# Side-chain swaps in a minibinder against a DUF1549 domain protein

The starting design was a 65-residue minibinder that laid two helices against a DUF1549 domain-containing protein from Sandaracinus amylolyticus. All structures and outcomes here were predicted, not measured.

Target: MVPWVALALAGCEGVLGGPEHDPTDPPAFVAPLESVTLLPFDVRLQRVADAVGVSTDDPILADLRAARLELGDHDYGAGVAPDLAWSARRMTSWARALRPVCASEAMRARYPALRDALEELAIAAYGRRATPEDYDAYDAALAEVPLVGDAQYRAMCIALLSSTELVAR

Starting binder: MGNVTKLVRFLLYLFSGGSSDFTEISEEKKEMVRSFFRNVRGILDADEILEKAFERVIKEAREAQ

Predicted structure:
Amino acid sequence: MVPWVALALAGCEGVLGGPEHDPTDPPAFVAPLESVTLLPFDVRLQRVADAVGVSTDDPILADLRAARLELGDHDYGAGVAPDLAWSARRMTSWARALRPVCASEAMRARYPALRDALEELAIAAYGRRATPEDYDAYDAALAEVPLVGDAQYRAMCIALLSSTELVAR
Amino acid sequence: MGNVTKLVRFLLYLFSGGSSDFTEISEEKKEMVRSFFRNVRGILDADEILEKAFERVIKEAREAQ
């Protein structure tokens, strides 16, 4: 029994001392639910490792492994349960930890030019083929990135590896 | 920095699982876009430009309906 919840819901007010709304009330404006849930950390780590073609122990993944609790991993020995909430704070930490991955020789050797390799990357990272919309969105974005060379590569690489198709279900 | 609307749309596309319907954008997704700009060191002081970009993305999506 959860008296706090029941008391809050049953406070003599408007609530529910008879239907407070009728079924014709307009629904609350439909914003998309943020129903995105992160995959377990070990799964996300493995997906990055597979996309680049390295083992999960590879040094380029060290920042990801070091940030695992900040990224929502569990630590049962320390009493920490997993936290799979998708949030801007957690995705900020994810993007920051990807910097060594996107600066790595392994990444550049596998995908020397990200635009040309979008299909290979989508298969490896998202489990699907690239679509015309993927290419169109990438090309339009690239025209507006105020970075060149390696900085541009790293920015686009971090964006692609932060997709909800990689990190979430 | 000038117009970043297409870059913002690309980031939203990635953060929405490949969806392009942006008649609304949640505050969480807006904050993820802001964070991306802060994390990419060459894109600084983008707050006003990003707010304009979000408004344009929404407007264009609604006009396409």
């Amino acid at each position: 029994m959860v008296p706090w919840v029941a008391l809050a819901l049953a406070g003599c007010e408007g609530v529910l001392g008879g239907p407070e709304h009728d079924p014709t009330d307009p629904p609350a404006f439909v914003a998309p639910l943020e129903s995105v849930t992160l995959l377990p950390f070990d799964v996300r780590l493995q997906r990055v490792a597979d996309a680049v073609g390295v083992s999960t122990d590879d040094p380029i993944l060290a920042d990801l492994r070091a940030a695992r609790l900040e990224l929502g991993d569990h630590d049962y020995g320390a009493g920490v349960a997993p936290d799979l909430a998708w949030s801007a704070r957690r995705m900020t930490s994810w993007a920051r930890a990807l910097r060594p991955v996107c600066a790595s020789e392994a990444m550049r050797a596998r995908y020397p030019a990200l635009r040309d390799a979008l299909e290979e990357l989508a298969i490896a990272a998202y489990g699907r083929r690239a679509t015309p919309e993927d290419y169109d969105a990438y090309d339009a974005a690239l025209a507006e990135v105020p970075l060149v060379g390696d900085a541009q590569y790293r920015a686009m690489c971090i964006a692609l590896l932060s997709s909800t198709e990689l990190v979430a279900r | 920095m000038g117009n970043v609307t297409k870059l913002v749309r690309f980031l939203l596309y990635l953060f929405s699982g490949g969806s392009s319907d942006f008649t609304e954008i949640s505050e969480e997704k807006k904050e993820m876009v802001r964070s991306f700009f802060r994390n990419v060191r060459g894109i600084l002081d983008a707050d006003e430009i990003l707010e304009k970009a979000f408004e344009r993305v929404i407007k264009e999506a609604r006009e396409a309906q």

On helix 1, Leu7 lay against target Ala141 and Val145, Phe10 against target Tyr138 and Met156, and Leu14 against target Ala159, Leu160 and Ser163. On helix 2, Met32 met target Trp86, Ala88 and Met91, while Phe36 covered target Ala155 and Ala159.

Each variant was compared with the template, the best design up to that point. Residues belong to the binder unless marked as the target's.

## The helical contact faces

Glu24→Ser, Phe36→Arg and Gly42→Asp together underperformed the template badly in silico. No reliable pose emerged. Replacing the Phe36 ring with a charge over two target alanines plausibly hurt, though the two loop swaps may have contributed.

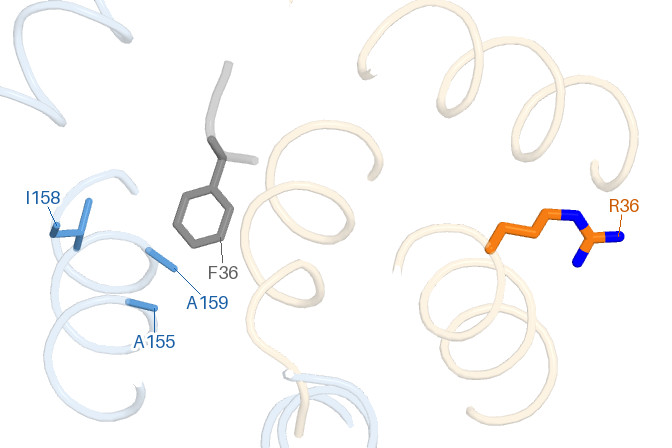
Phe36→Arg overlaid on the earlier pose by target Ala155, Ile158 and Ala159, with the old side chain gray, the new one orange and target residues blue. These views use one predicted model apiece and draw its polar contacts as dashes; some don't hold up in repeat predictions, and the text doesn't count them.

Asn3→Ser, Met32→Gln and Gly42→Glu also underperformed by a wide margin. Gln32 kept target Ala88 and Met91 but lost Trp86, suggesting that an amide suited this greasy patch less than methionine did. Both loop positions had been marginal contacts.

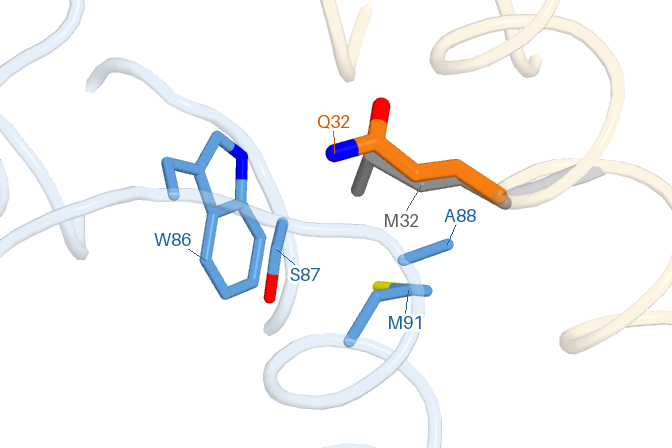
Met32→Gln by target Trp86, Ala88 and Met91, with the old binder overlaid on the new pose.

With Leu7→Pro, Tyr13→Ile and Glu31→Asp, the variant heavily underperformed and had no dependable pose. Proline lacks a backbone NH, so it may have disrupted the hydrogen bonding between the start of helix 1 and target Glu144. Isoleucine also could not reproduce the Tyr13 side chain's hydrogen bonding to target Asp134.

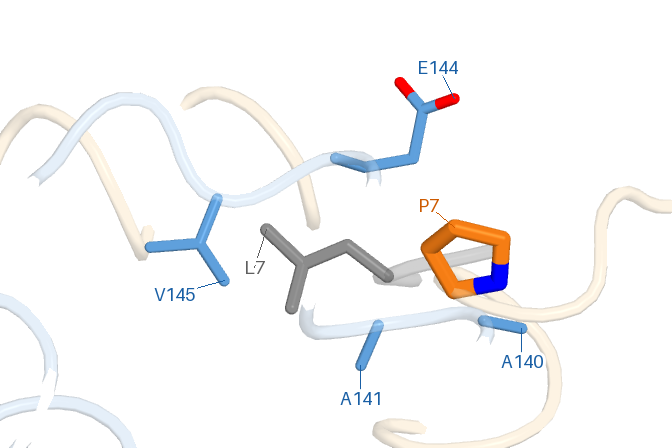
Leu7→Pro by target Ala141, Glu144 and Val145.

Phe15→Asn with Glu31→Trp underperformed. Asn15, on helix 1, settled against target Thr164, and Trp31, on helix 2, added target Arg89, but Met32 lost target Met91. The added contacts evidently did not compensate.

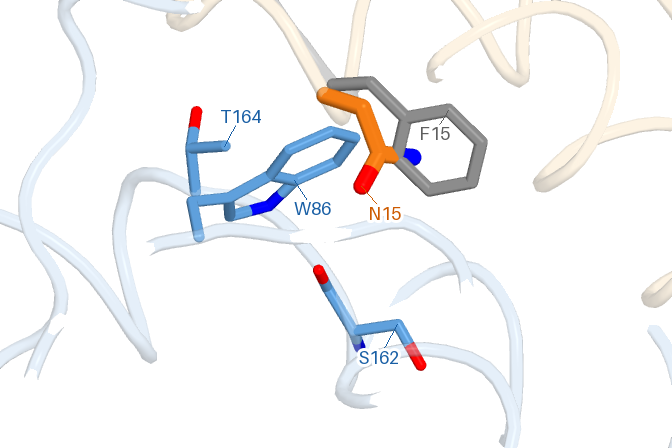
Phe15→Asn by target Trp86, Ser162 and Thr164.

Leu11→Ala, Glu31→Lys and Asn39→Ala underperformed as well. Ala11 gave up a faint contact with target Ala159, and Lys31 only grazed target Ala88. Ala39, on helix 2, kept the hydrogen bond to target Arg99, which ran through the binder's backbone.

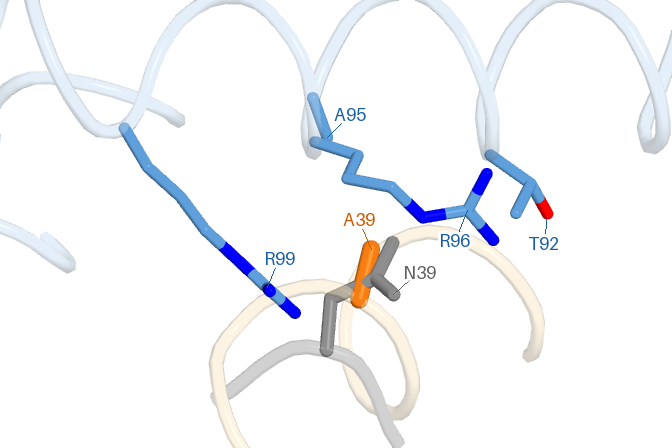
Asn39→Ala by target Thr92, Ala95 and Arg99.

Combining Leu14→Phe, Lys29→Tyr and Phe36→Arg gave a variant that underperformed severely, with no trustworthy pose. A ring may have crowded the Leu14 site, but Arg36 again put charge on a nonpolar surface, so the cause remained ambiguous.

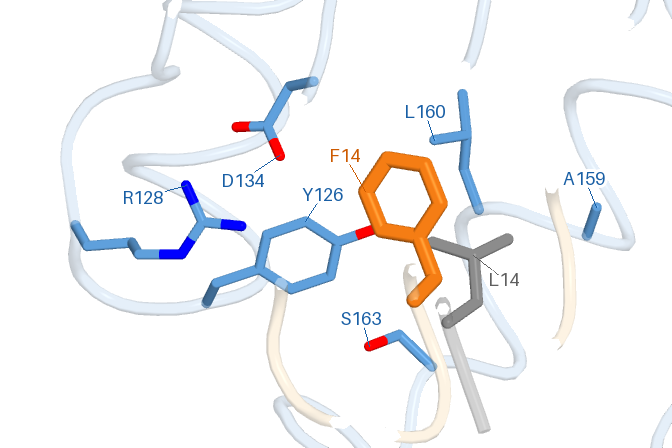
Leu14→Phe by target Ala159, Leu160 and Ser163.

## Around target Met91, Asp134 and Thr164

Ser16→Phe with Ser35→Met outperformed the template in silico. On helix 2, Met35 traded a hydrogen bond to target Thr92 for packing against target Ala88 and Met91, a reasonable fit for a flexible nonpolar chain. Phe16, ending helix 1, only brushed the target. Phe15 gained target Met91 and a backbone hydrogen bond to target Trp86, while Tyr13 lost its contacts. Both swaps entered the template, though neither could be credited alone.

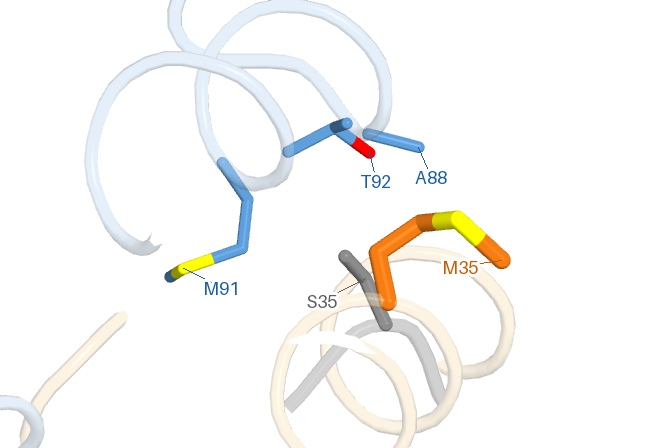
Ser35→Met by target Ala88, Met91 and Thr92.

Tyr13→Arg with Phe16→Ser underperformed this template by a long way. Arg13 formed salt bridges with target Glu133 and Asp134 but also approached target Arg128. Repulsion may have offset the pairing, and Phe15 lost its bond to target Trp86.

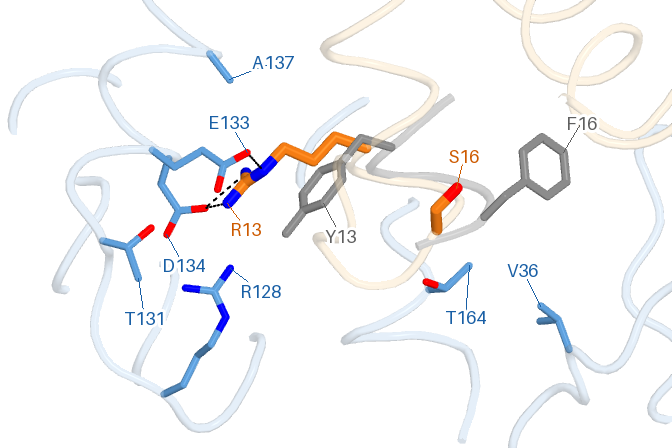
Tyr13→Arg and Phe16→Ser with target Val36, Arg128, Glu133, Asp134 and Thr164.

Tyr13→Arg and Phe16→Ser, joined by the loop swap Ser19→Asn, underperformed too, though less sharply. Arg13 paired with target Asp134, still near target Arg128, and Met35 shifted to target Thr92. Asn19 made no lasting contact, leaving the smaller setback unexplained.

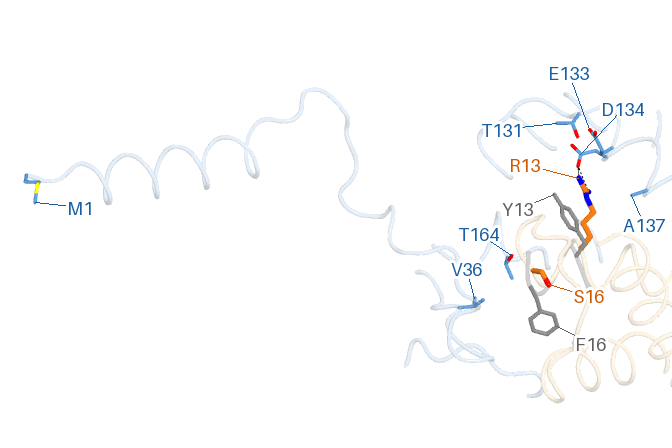
Tyr13→Arg and Phe16→Ser with target Val36, Glu133, Asp134 and Thr164.

The pair Leu14→Ile and Ile43→Met underperformed. Ile14 moved toward target Leu160, losing target Ala159 and the backbone bonds to target Thr164, perhaps because branching near the backbone fitted poorly. In the loop after helix 2, Met43 let go of target Pro146 and Leu147.

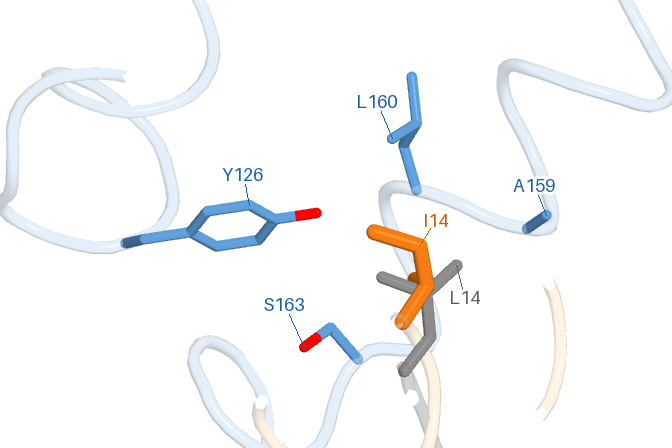
Leu14→Ile by target Ala159, Leu160 and Ser163.

## Helix 2, from target Trp86 to Leu147

Glu28→Pro, Met32→Ala and Met35→Val underperformed drastically, yielding no credible pose. Shortening both methionines probably stripped the cover from target Ala88 and Met91, and proline may have altered the start of helix 2.

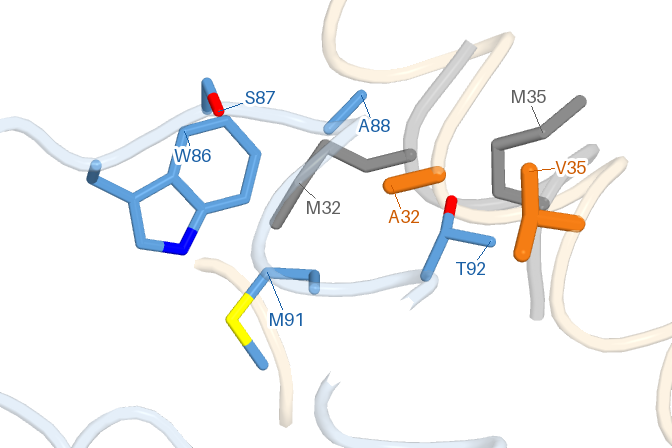
Met32→Ala and Met35→Val by target Trp86, Ala88 and Met91.

A variant carrying Ser19→Lys, Glu28→Lys and Glu31→Met greatly underperformed. Lys19 stayed clear of the target, Lys28 skimmed target Trp86, and Met31 kept target Ala88. Met35 lost target Met91 and Ile43 lost target Pro146, but these changes hardly explained so large a drop.

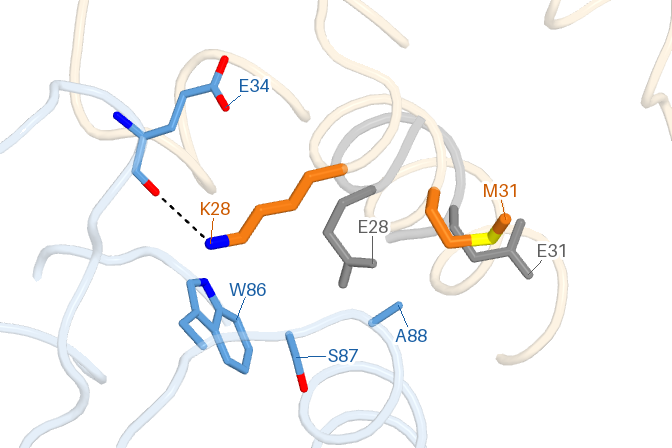
Glu28→Lys and Glu31→Met by target Trp86, Ser87 and Ala88.

Tyr13→Asp, Phe16→Ser and Arg41→Leu outperformed the template in silico, and all were carried forward. Arg41, late in helix 2, had pressed against the like-charged target Arg99, whereas Leu41 lightly touched target Val145, Leu147 and Ala155. Relief of repulsion was a plausible reason, though this swap was not isolated. Asp13 made no steady contact, and Ser16 was as peripheral as Phe16 had been.

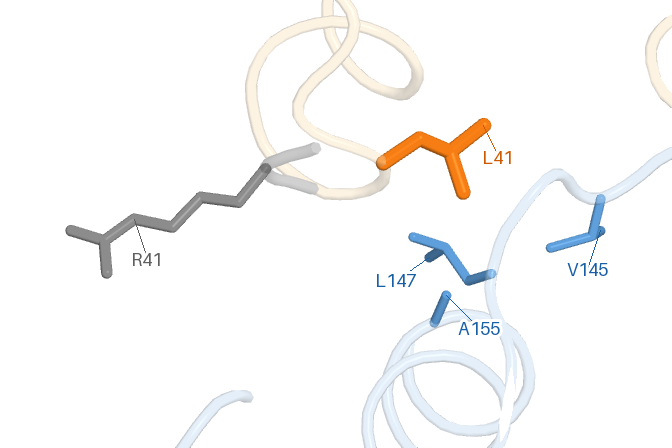
Arg41→Leu by target Val145, Leu147 and Ala155, with the old binder overlaid on the new pose.

Leu41→Trp with Ile43→Leu underperformed the updated template. Trp41 packed more fully against target Leu147 and Ala155, and Leu43 retained target Pro146. The contacts did not account for the decline.

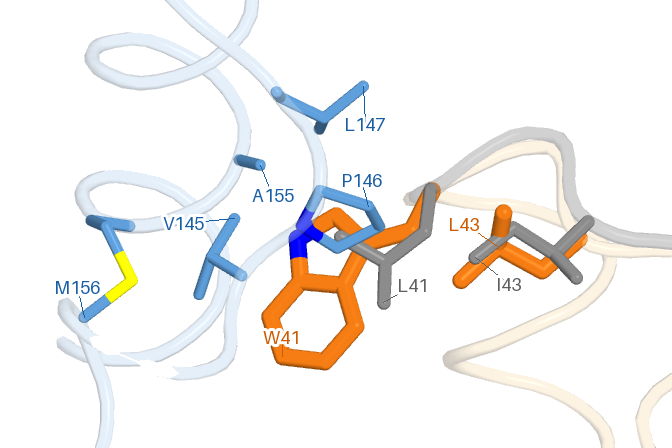
Leu41→Trp and Ile43→Leu by target Pro146, Leu147 and Ala155.

## Around target Glu144, Thr92 and Ala159

Lys6→Glu, Leu7→Asn and Asn39→Thr underperformed by a large margin. The pose changed, and positions 6 and 7 left the target, while Thr39 kept the backbone bond to target Arg99. Glu6 may have been repelled by target Glu144, and Asn7 lacked leucine's nonpolar bulk.

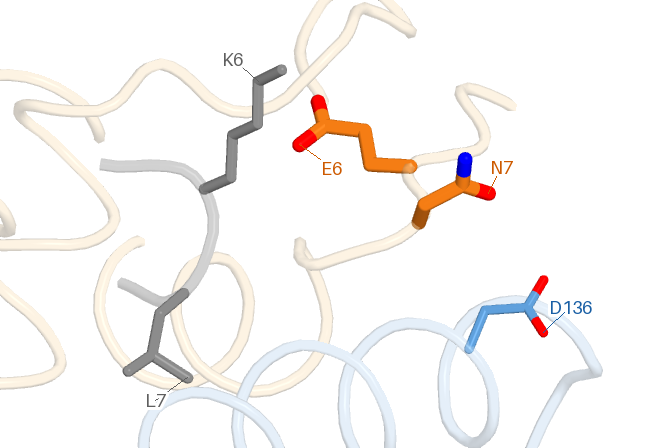
Lys6→Glu and Leu7→Asn with target Asp136, the old binder overlaid on the new pose.

Glu24→Asn with Met35→Ser roughly matched the template in silico and was not kept. Loop position 24 stayed off the target. Met35 had by then only grazed target Met91 and Thr92, and Ser35 restored the hydrogen bond to the latter, so methionine appeared dispensable in this background.

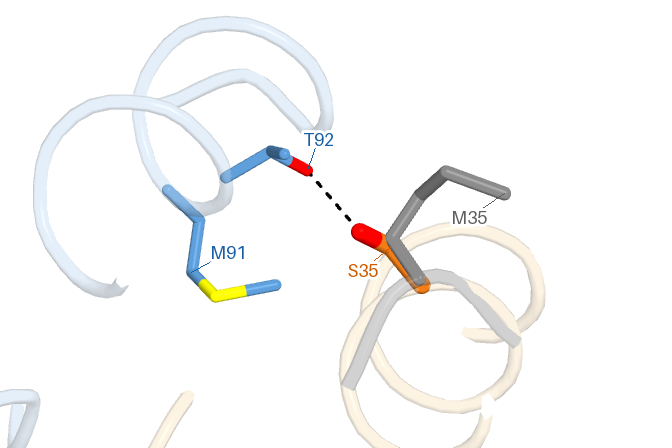
Met35→Ser by target Met91 and Thr92.

Leu14→Asn, Glu31→Trp and Phe36→Tyr strongly underperformed. Asn14 kept the backbone bonds to target Thr164 but lost target Ala159, and Trp31 scarcely reached target Ala88. Tyr36 added a hydrogen bond to the backbone of target Ala155, yet extra polarity on this nonpolar surface may have cost more than it returned.

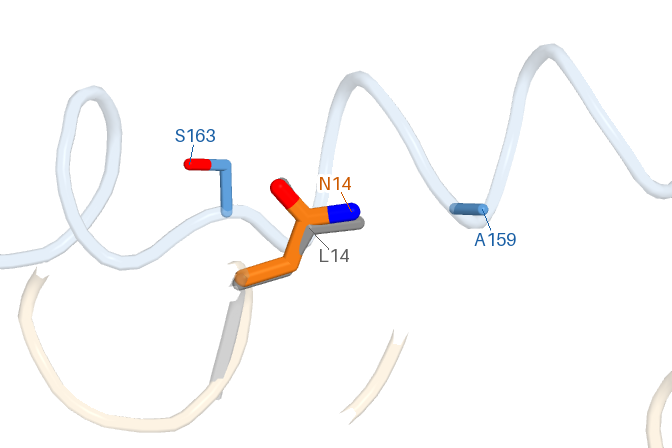
Leu14→Asn by target Ala159 and Ser163, with the old binder overlaid on the new pose.

## The whole interface

The best design carried Tyr13→Asp, Ser35→Met and Arg41→Leu, with position 16 back at serine. It far outperformed the start in silico, and its interface was predicted with confidence.

Final binder: MGNVTKLVRFLLDLFSGGSSDFTEISEEKKEMVRMFFRNVLGILDADEILEKAFERVIKEAREAQ

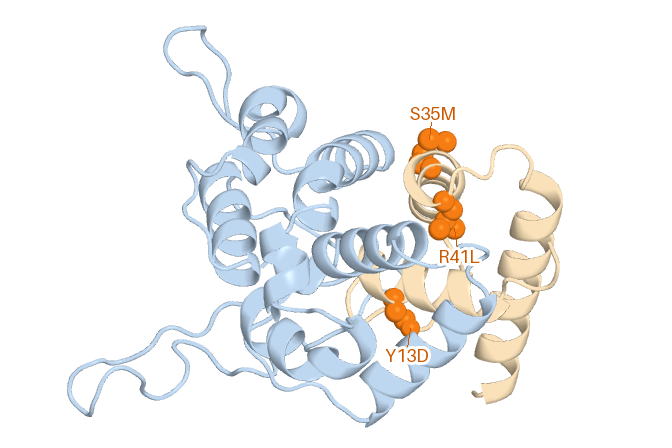
The final complex, with the target pale blue, the binder pale orange and side chains that differ from the start as orange spheres.

The predictions favored a nonpolar core: Leu7 on target Ala141 and Val145, Leu14 and Phe36 on target Ala159, Phe15 on target Met91, Met32 across target Trp86 to Met91, and Ile43 on target Pro146. Every variant altering one of these underperformed, although always with other swaps present. Phe10 and Val40 also packed against the target but were never varied. Backbone hydrogen bonds to target Glu144, Thr164, Trp86 and Arg99 framed this core.

At the edges, the predictions favored leucine at 41, tolerated aspartate at 13, and accepted methionine or serine at 35. They argued against proline at the helix starts, polar or charged side chains in the core, and arginine near target Arg99 or Arg128. An added salt bridge or a bulkier ring was not enough to improve the predicted binding.